The starting design was a 92-residue minibinder that laid its strands across a largely helical face of an antibiotic biosynthesis monooxygenase family protein from Vibrio. Every structure and outcome here was computed, with each mutation's effect inferred from a predicted interface rather than measured.

Target sequence: MFIAIYEFEVKAGRVEVFRHAWFEVTKYLHQYAGSLGSRLHDTQQPEVLLAYAQWPDEESWCTPKEIEDPNYHYYWRVMKDCLVASRTLHKLTTNTDYLQQQPFEN

Starting design: GIKFEAYENPMGPYEMYLLEIEEGDYIYYALMVGKTLALSVIDKSQPEDEPVKKGVAVKLEDIDSSDLSDEEVEELMLEKLKEFMKKIKEEQ

Predicted complex (target, then binder):
Amino acid sequence: MFIAIYEFEVKAGRVEVFRHAWFEVTKYLHQYAGSLGSRLHDTQQPEVLLAYAQWPDEESWCTPKEIEDPNYHYYWRVMKDCLVASRTLHKLTTNTDYLQQQPFEN
Amino acid sequence: GIKFEAYENPMGPYEMYLLEIEEGDYIYYALMVGKTLALSVIDKSQPEDEPVKKGVAVKLEDIDSSDLSDEEVEELMLEKLKEFMKKIKEEQ
């Protein structure tokens, strides 16, 4: 299982707009592009967020299935516009897993 | 004005391209990744959390942006965006 860790530095006052656009993008990635889901985290710095993204393997992350929905691309534009900077901090392969499983609900 | 940007995808290892033409109360934009080209128009007065009402995303059969220079991508995107703008204006 492949894990990407991203750091997002968001423009002041744009964090809530960024969270919404990120959520819309990650829904498309999960539904259509092969993502196994993601988590977005607050950090001790209000405008800095960290995301955990889960994929079957590195190949699926590098060459995700293309998405032809214009709303997916719109929310990418919104995310990009909210960002001062972003980076992939880590690319990981899961070795040992003892994470509690929770289904998508509510 | 016309604004073009090539940048790394914030959640992947691939290039993304954005081209915008601002005209009055509207922003017409193109976004390209791989073979996919998205074209849309935004009313600057609309909330950013509302879905785009006029836009299209298509897969270009013979063109992959990864095989093009930034200048070639910009030229392609500008051509397609101007065609889209003309179509939108004719629908009024």

The binder's sheet covered the target's His73, Tyr74, Trp76, Arg77 and Lys80. One binder loop put Met11 among the target's aromatic side chains, and another paired Glu48 with the target's Arg14. Each mutant was made from the reference, the best binder so far, and compared with it.

The first mutant had methionine in place of Val58, a strand residue with no steady target contact. Its predicted interaction kept about the strength of the reference. The methionine found no steady partner either, which probably explained the indifference, and valine stayed.

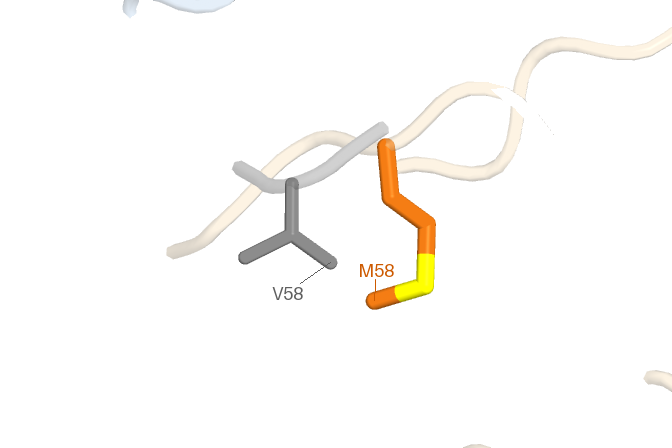
Methionine in place of Val58, with the old side chain gray and the new one orange; target residues, blue in these close-ups, are too distant to be drawn here. These views use one predicted model apiece and draw its polar contacts as dashes; the discussion ignores those that don't recur across predictions.

Next came arginine in place of Glu5 and Tyr29, threonine in place of Tyr14, and methionine in place of Glu20. The glutamates had formed salt bridges with the target's Lys80 and Arg77, Tyr14 had touched its Pro64, and Tyr29 its Tyr74 and Arg77. For predicted binding, the set was severely detrimental. No reliable pose emerged, plausibly because acids were removed and positive charges added opposite a basic patch.

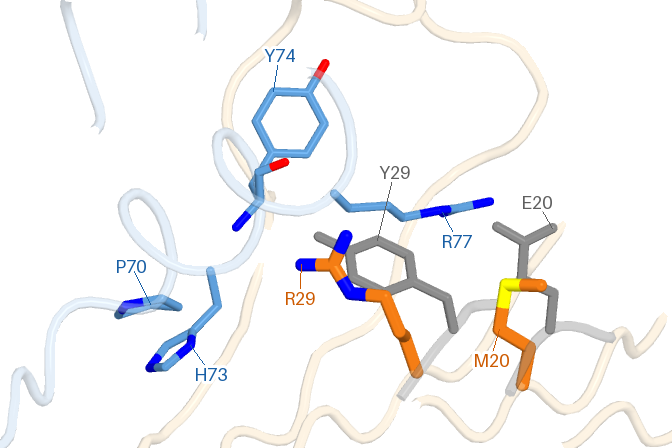
Arginine in place of Tyr29 and methionine in place of Glu20, with the target's Pro70, His73, Tyr74 and Arg77.

Aspartate in place of Glu5, the partner of the target's Lys80, was paired with threonine in place of Ile42, which lay against the target's Tyr74. Together they pushed predicted binding downward. Both contacts survived, and the binder's Tyr29 even gained a hydrogen bond to the target's Arg77. A shorter acid or a more polar neighbor for the ring may have fitted less well.

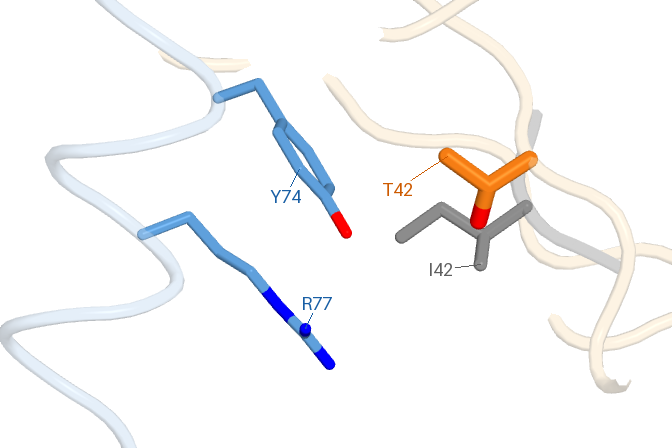
Threonine in place of Ile42, with the target's Tyr74 and Arg77.

Another mutant had aspartate in place of Ala38, whose methyl group rested on the target's His73. Modeling suggested that the binder lost much of its affinity. The complex could no longer be placed with confidence, and I suspect this snug spot had no room for a larger group that needed to stay solvated.

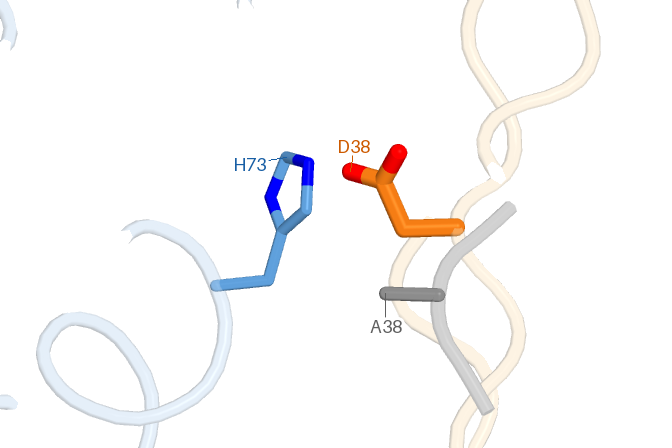
Aspartate in place of Ala38, with the target's His73.

Isoleucine then went in place of both Asn9, which touched the target's Trp76, and Pro13, which sat against its Trp61 and Cys62. The pair appeared to impair predicted binding badly. The model settled on no convincing arrangement. These positions flanked the binder's Met11 loop, which branched side chains may have distorted.

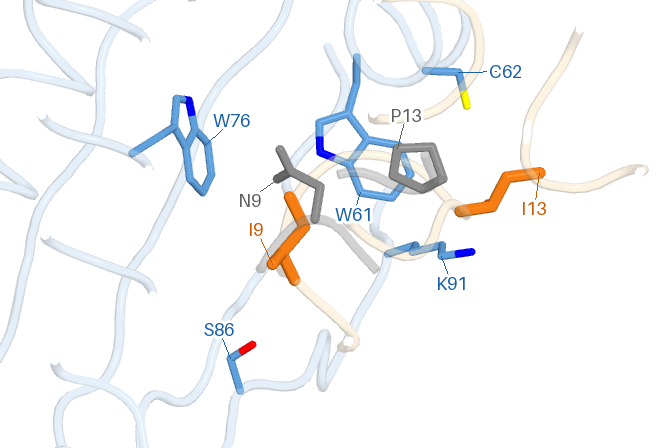
Isoleucine in place of Pro13 and Asn9, with target residues including Trp61, Cys62 and Trp76.

The next mutant carried glutamine in place of Tyr7, tyrosine in place of Pro13 and Lys35, and aspartate in place of Val56. Tyr7 had leaned on the target's Lys80 and Pro13 on its Trp61 and Cys62, while Lys35 and Val56 only grazed its Glu66 and Pro70. The computed interaction lost a great deal of strength. With the pose uncertain, crowding at position 13 and the loss of a ring beside the lysine were only possible explanations.

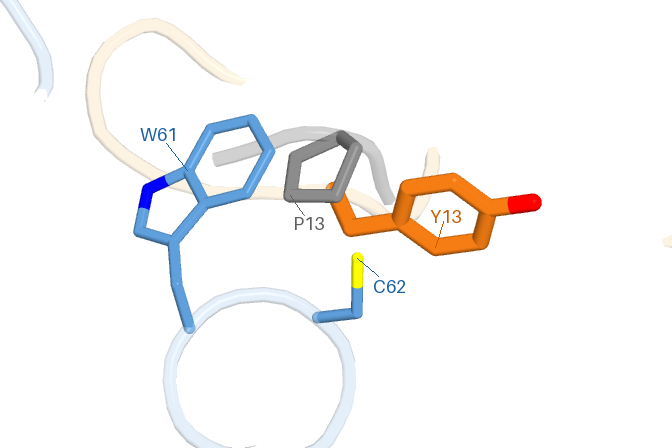
Tyrosine in place of Pro13, with the target's Trp61 and Cys62.

Alanine was tried in place of Glu50, a loop residue that just brushed the target's Tyr74 and Tyr75. For predicted binding this was beneficial, and the mutant became the reference. Alanine made no steady contact, but the binder's Pro10 reached the target's Phe8, Met11 reached its Val25, and Leu18 shifted from its Arg77 to Lys80. The binder's Asn9 and Tyr14 lost their packing. Shedding an unpaired charge may have helped, though the contacts gave no clear explanation.

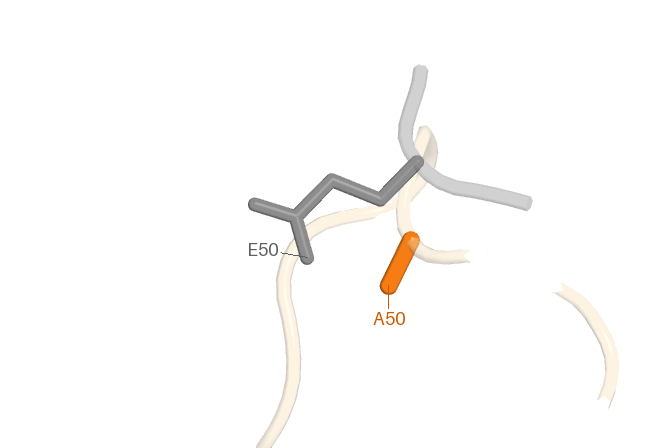
Alanine in place of Glu50, with no target residue near enough to draw.

On that background, aspartate in place of Glu5 returned alongside asparagine in place of Lys59. Glu5 both packed and paired with the target's Lys80, whereas Lys59 hardly met its Glu66. This pushed predicted binding sharply downward. Asp5 kept the salt bridge without the packing, and Asn59 hydrogen-bonded to the target's Glu66. Both Asp5 mutants had now fallen, hinting that glutamate's length mattered, but neither isolated it.

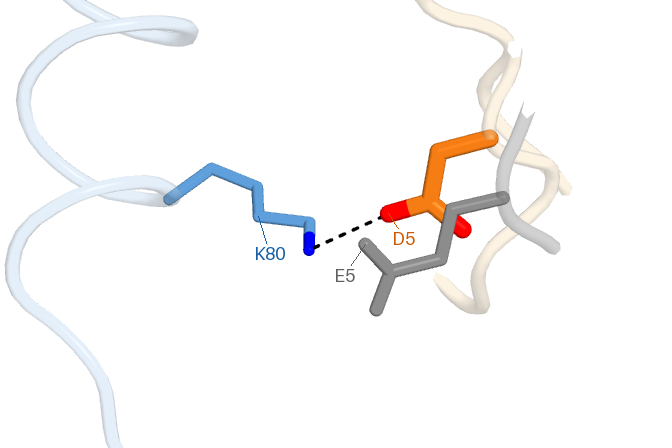
Aspartate in place of Glu5, with the target's Lys80.

Then came lysine in place of Glu5, tyrosine in place of Glu8, arginine in place of Glu20 and isoleucine in place of Leu31. Glu5 and Glu20 had paired with the target's Lys80 and Arg77, Glu8 had skimmed its Ser86 to Thr88, and Leu31 had touched its His73. Modeling suggested a heavy loss of affinity. No dependable pose remained, most likely because charge reversal turned those salt bridges into repulsions.

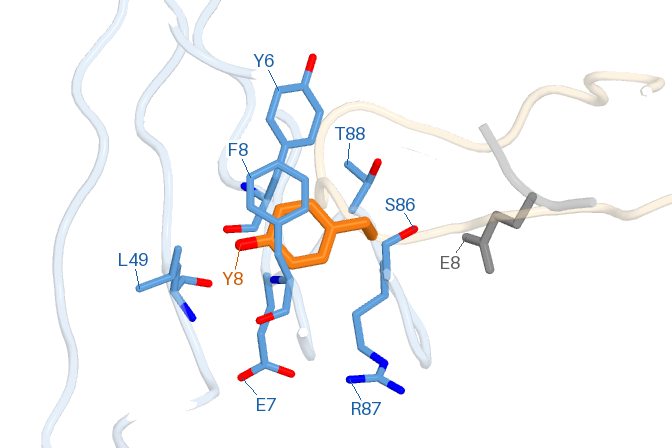
Tyrosine in place of Glu8, laid onto the earlier design's pose, with target residues including Tyr6, Phe8, Ser86, Arg87 and Thr88.

Phenylalanine in place of Met16, which lay on the target's Trp76, was combined with aspartate in place of Glu20, the partner of its Arg77. This appeared to impair binding in the model. Both new residues kept those contacts, but the binder's Pro10 lost the target's Phe8 and Met11 lost its Trp22, suggesting a less well seated loop.

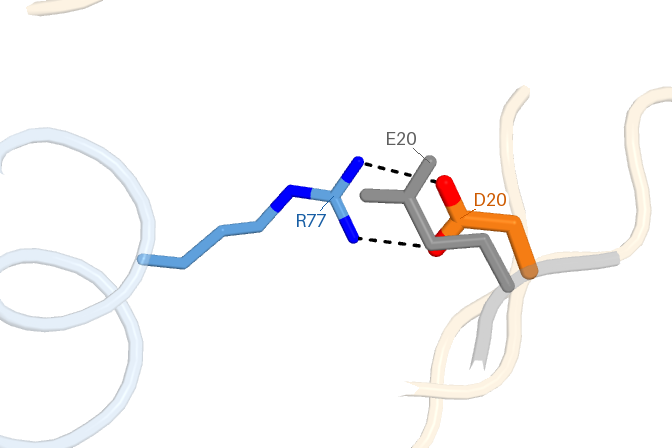
Aspartate in place of Glu20, with the target's Arg77.

Glutamine was put in place of Tyr29, which packed against the target's Arg77 and hydrogen-bonded to the backbone of its Tyr74. The predicted interaction was far weaker than the reference's. Glutamine still touched the arginine but missed the hydrogen bond, and the binder's Lys3 came close to the target's like-charged Lys80. Tyrosine's reach and flat face were probably both useful here.

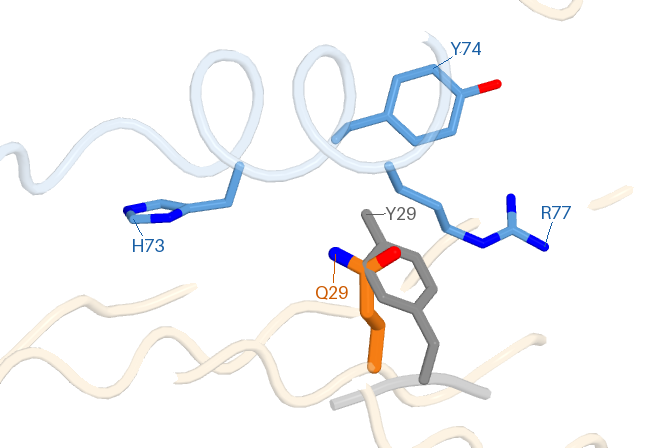
Glutamine in place of Tyr29, with the target's His73, Tyr74 and Arg77.

Phenylalanine in place of Met16, the residue on the target's Trp76, was then tested alone. For predicted binding it was strongly detrimental, leaving no trustworthy pose. A rigid ring may have fitted the tryptophan poorly, though the contacts did not explain why the earlier mutant that also carried Asp20 had suffered less.

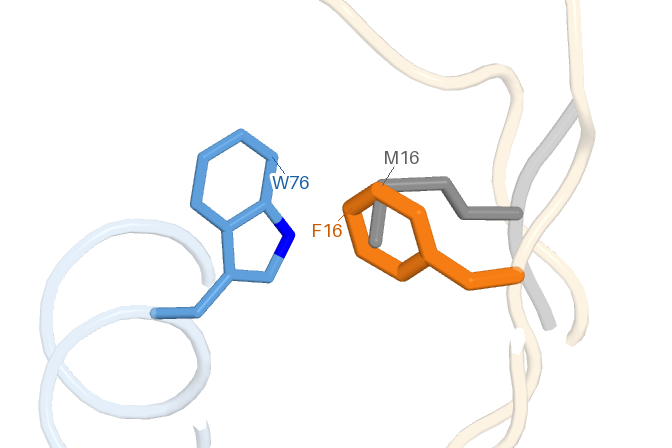
Phenylalanine in place of Met16, with the target's Trp76.

Isoleucine in place of Met16 changed the same contact with the target's Trp76. It pushed predicted binding steeply downward, and the docking was again uncertain. Since both replacements were hydrophobic, methionine's slender, flexible shape seemed to be what counted.

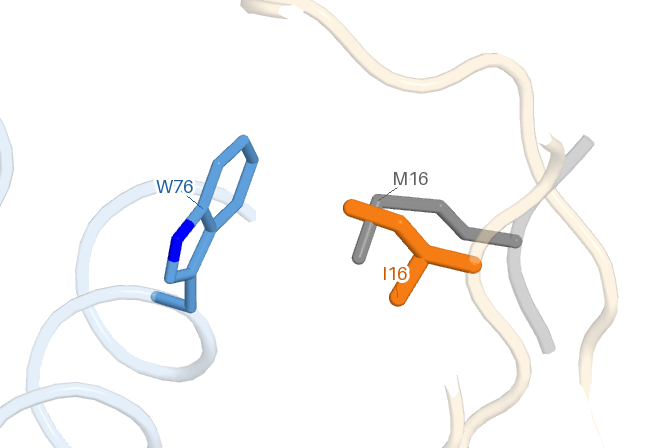
Isoleucine in place of Met16, with the target's Trp76.

Valine went in place of Leu18, which in the reference lay against the target's Lys80. Modeling suggested that much of the affinity was lost. No firm pose was found; perhaps valine was too short to reach the lysine's aliphatic stem.

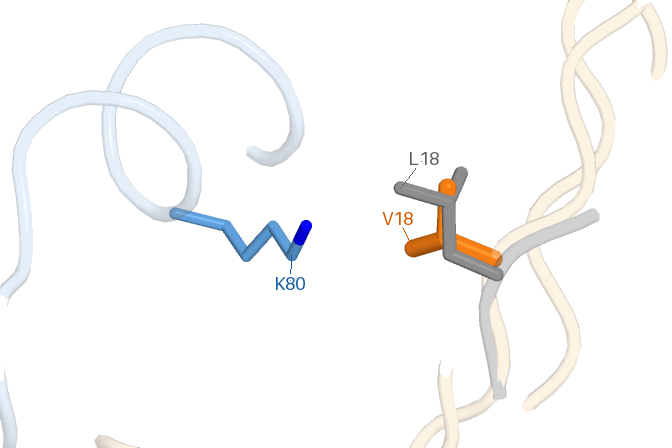
Valine in place of Leu18, with the target's Lys80.

Another mutant combined tryptophan in place of Met11, glutamine in place of Leu18, alanine in place of Glu48 and methionine in place of Gly55. Met11 had nestled among the target's Tyr6, Phe8, Trp22, Val25, Trp76 and Met79, and Leu18 against its Lys80. Glu48 had bound the target's Arg14 and Tyr74, while Gly55 lightly touched its Pro70. The set appeared to impair predicted binding severely. The binder had no well-defined placement, and an overfilled pocket or the missing salt bridge could each have contributed.

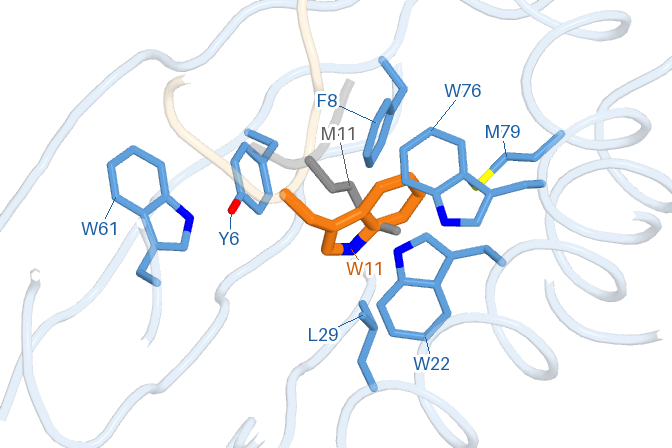
Tryptophan in place of Met11, with the target's Tyr6, Phe8, Trp22, Leu29, Trp61, Trp76 and Met79.

Glycine in place of Pro13 came with alanine in place of Val33, methionine in place of Val58 and phenylalanine in place of Leu76. Of these, only Pro13 had a steady contact, with the target's Trp61 and Cys62. The predicted interaction gained strength, and this became the reference. Gly13, Ala33 and Met58 only grazed the target, and Phe76 made no steady contact. However, the binder's Met11 gained a backbone hydrogen bond to the target's Trp61, and Asn9 regained its Trp76, although Tyr29 lost its backbone bond. Glycine may have let the loop settle, but no mutant isolated it.

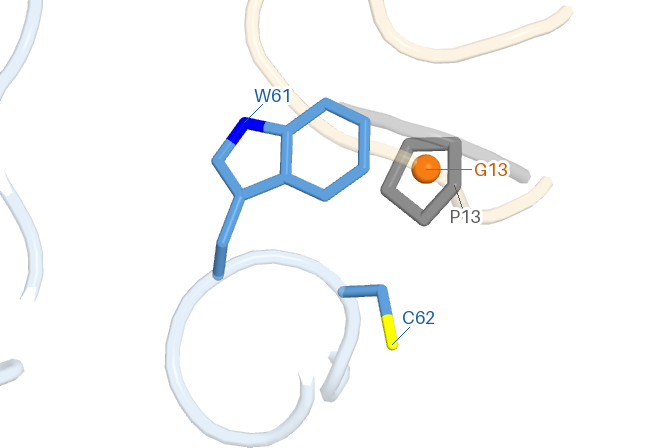
Glycine in place of Pro13, with the target's Trp61 and Cys62.

Alanine was then put in place of both Ser40 and Val41, strand residues without steady target contacts. For predicted binding the pair was beneficial, and it was kept. Neither alanine engaged the target, yet the binder's Leu18 and Leu31 now packed against the target's Arg77, and Tyr29 hydrogen-bonded to it. The binder's Met11 lost the target's Val25, and Thr36 lost a hydrogen bond. The gain looked indirect, perhaps from a small adjustment of the sheet.

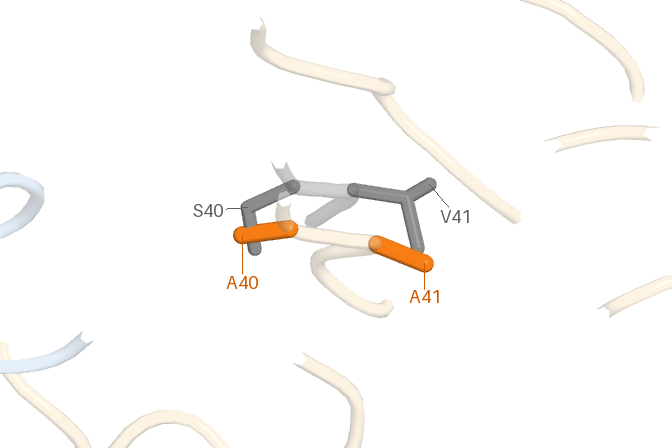
Alanine in place of Ser40 and Val41, with no target residue within drawing range.

That mutant was the best overall, with a confidently modeled interface and far better predicted binding than the start. It carried Gly13, Ala33, Ala40, Ala41, Ala50, Met58 and Phe76.

Final design: GIKFEAYENPMGGYEMYLLEIEEGDYIYYALMAGKTLALAAIDKSQPEDAPVKKGVAMKLEDIDSSDLSDEEVEEFMLEKLKEFMKKIKEEQ

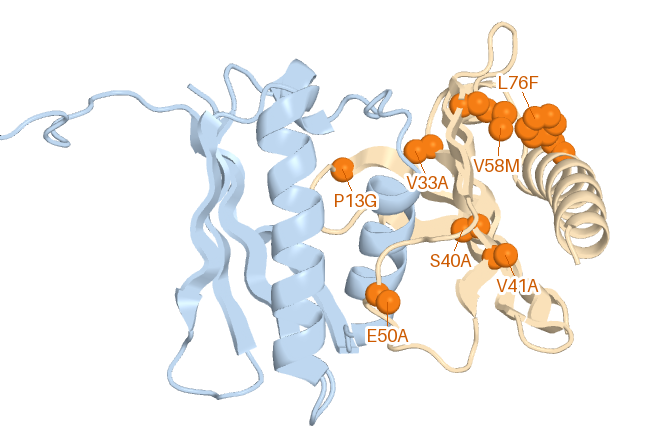
The final complex, with the target pale blue, the binder pale orange and the side chains that differ from the start as orange spheres.

The predictions favored a binder that covered the target's helix from His73 to Lys80 with closely matched side chains. The clearest preferences were methionine at 16 against the target's Trp76, leucine at 18 and tyrosine at 29 around its Arg77, and alanine at 38 against its His73. The binder's Met11 filled the aromatic pocket, while glutamates at 5, 20 and 48 paired with the target's Lys80, Arg77 and Arg14, although these positions were only changed in combinations.

The models argued against positive charge opposite that basic patch, a charge at 38, rigid or branched residues at 16 and shorter side chains at 18 or 29. Less certainly, they disfavored shortened acids and bulk at 11 or 13. The predicted gains came from keeping the central side chains while changing, and mostly trimming, residues at the rim of the interface or away from it.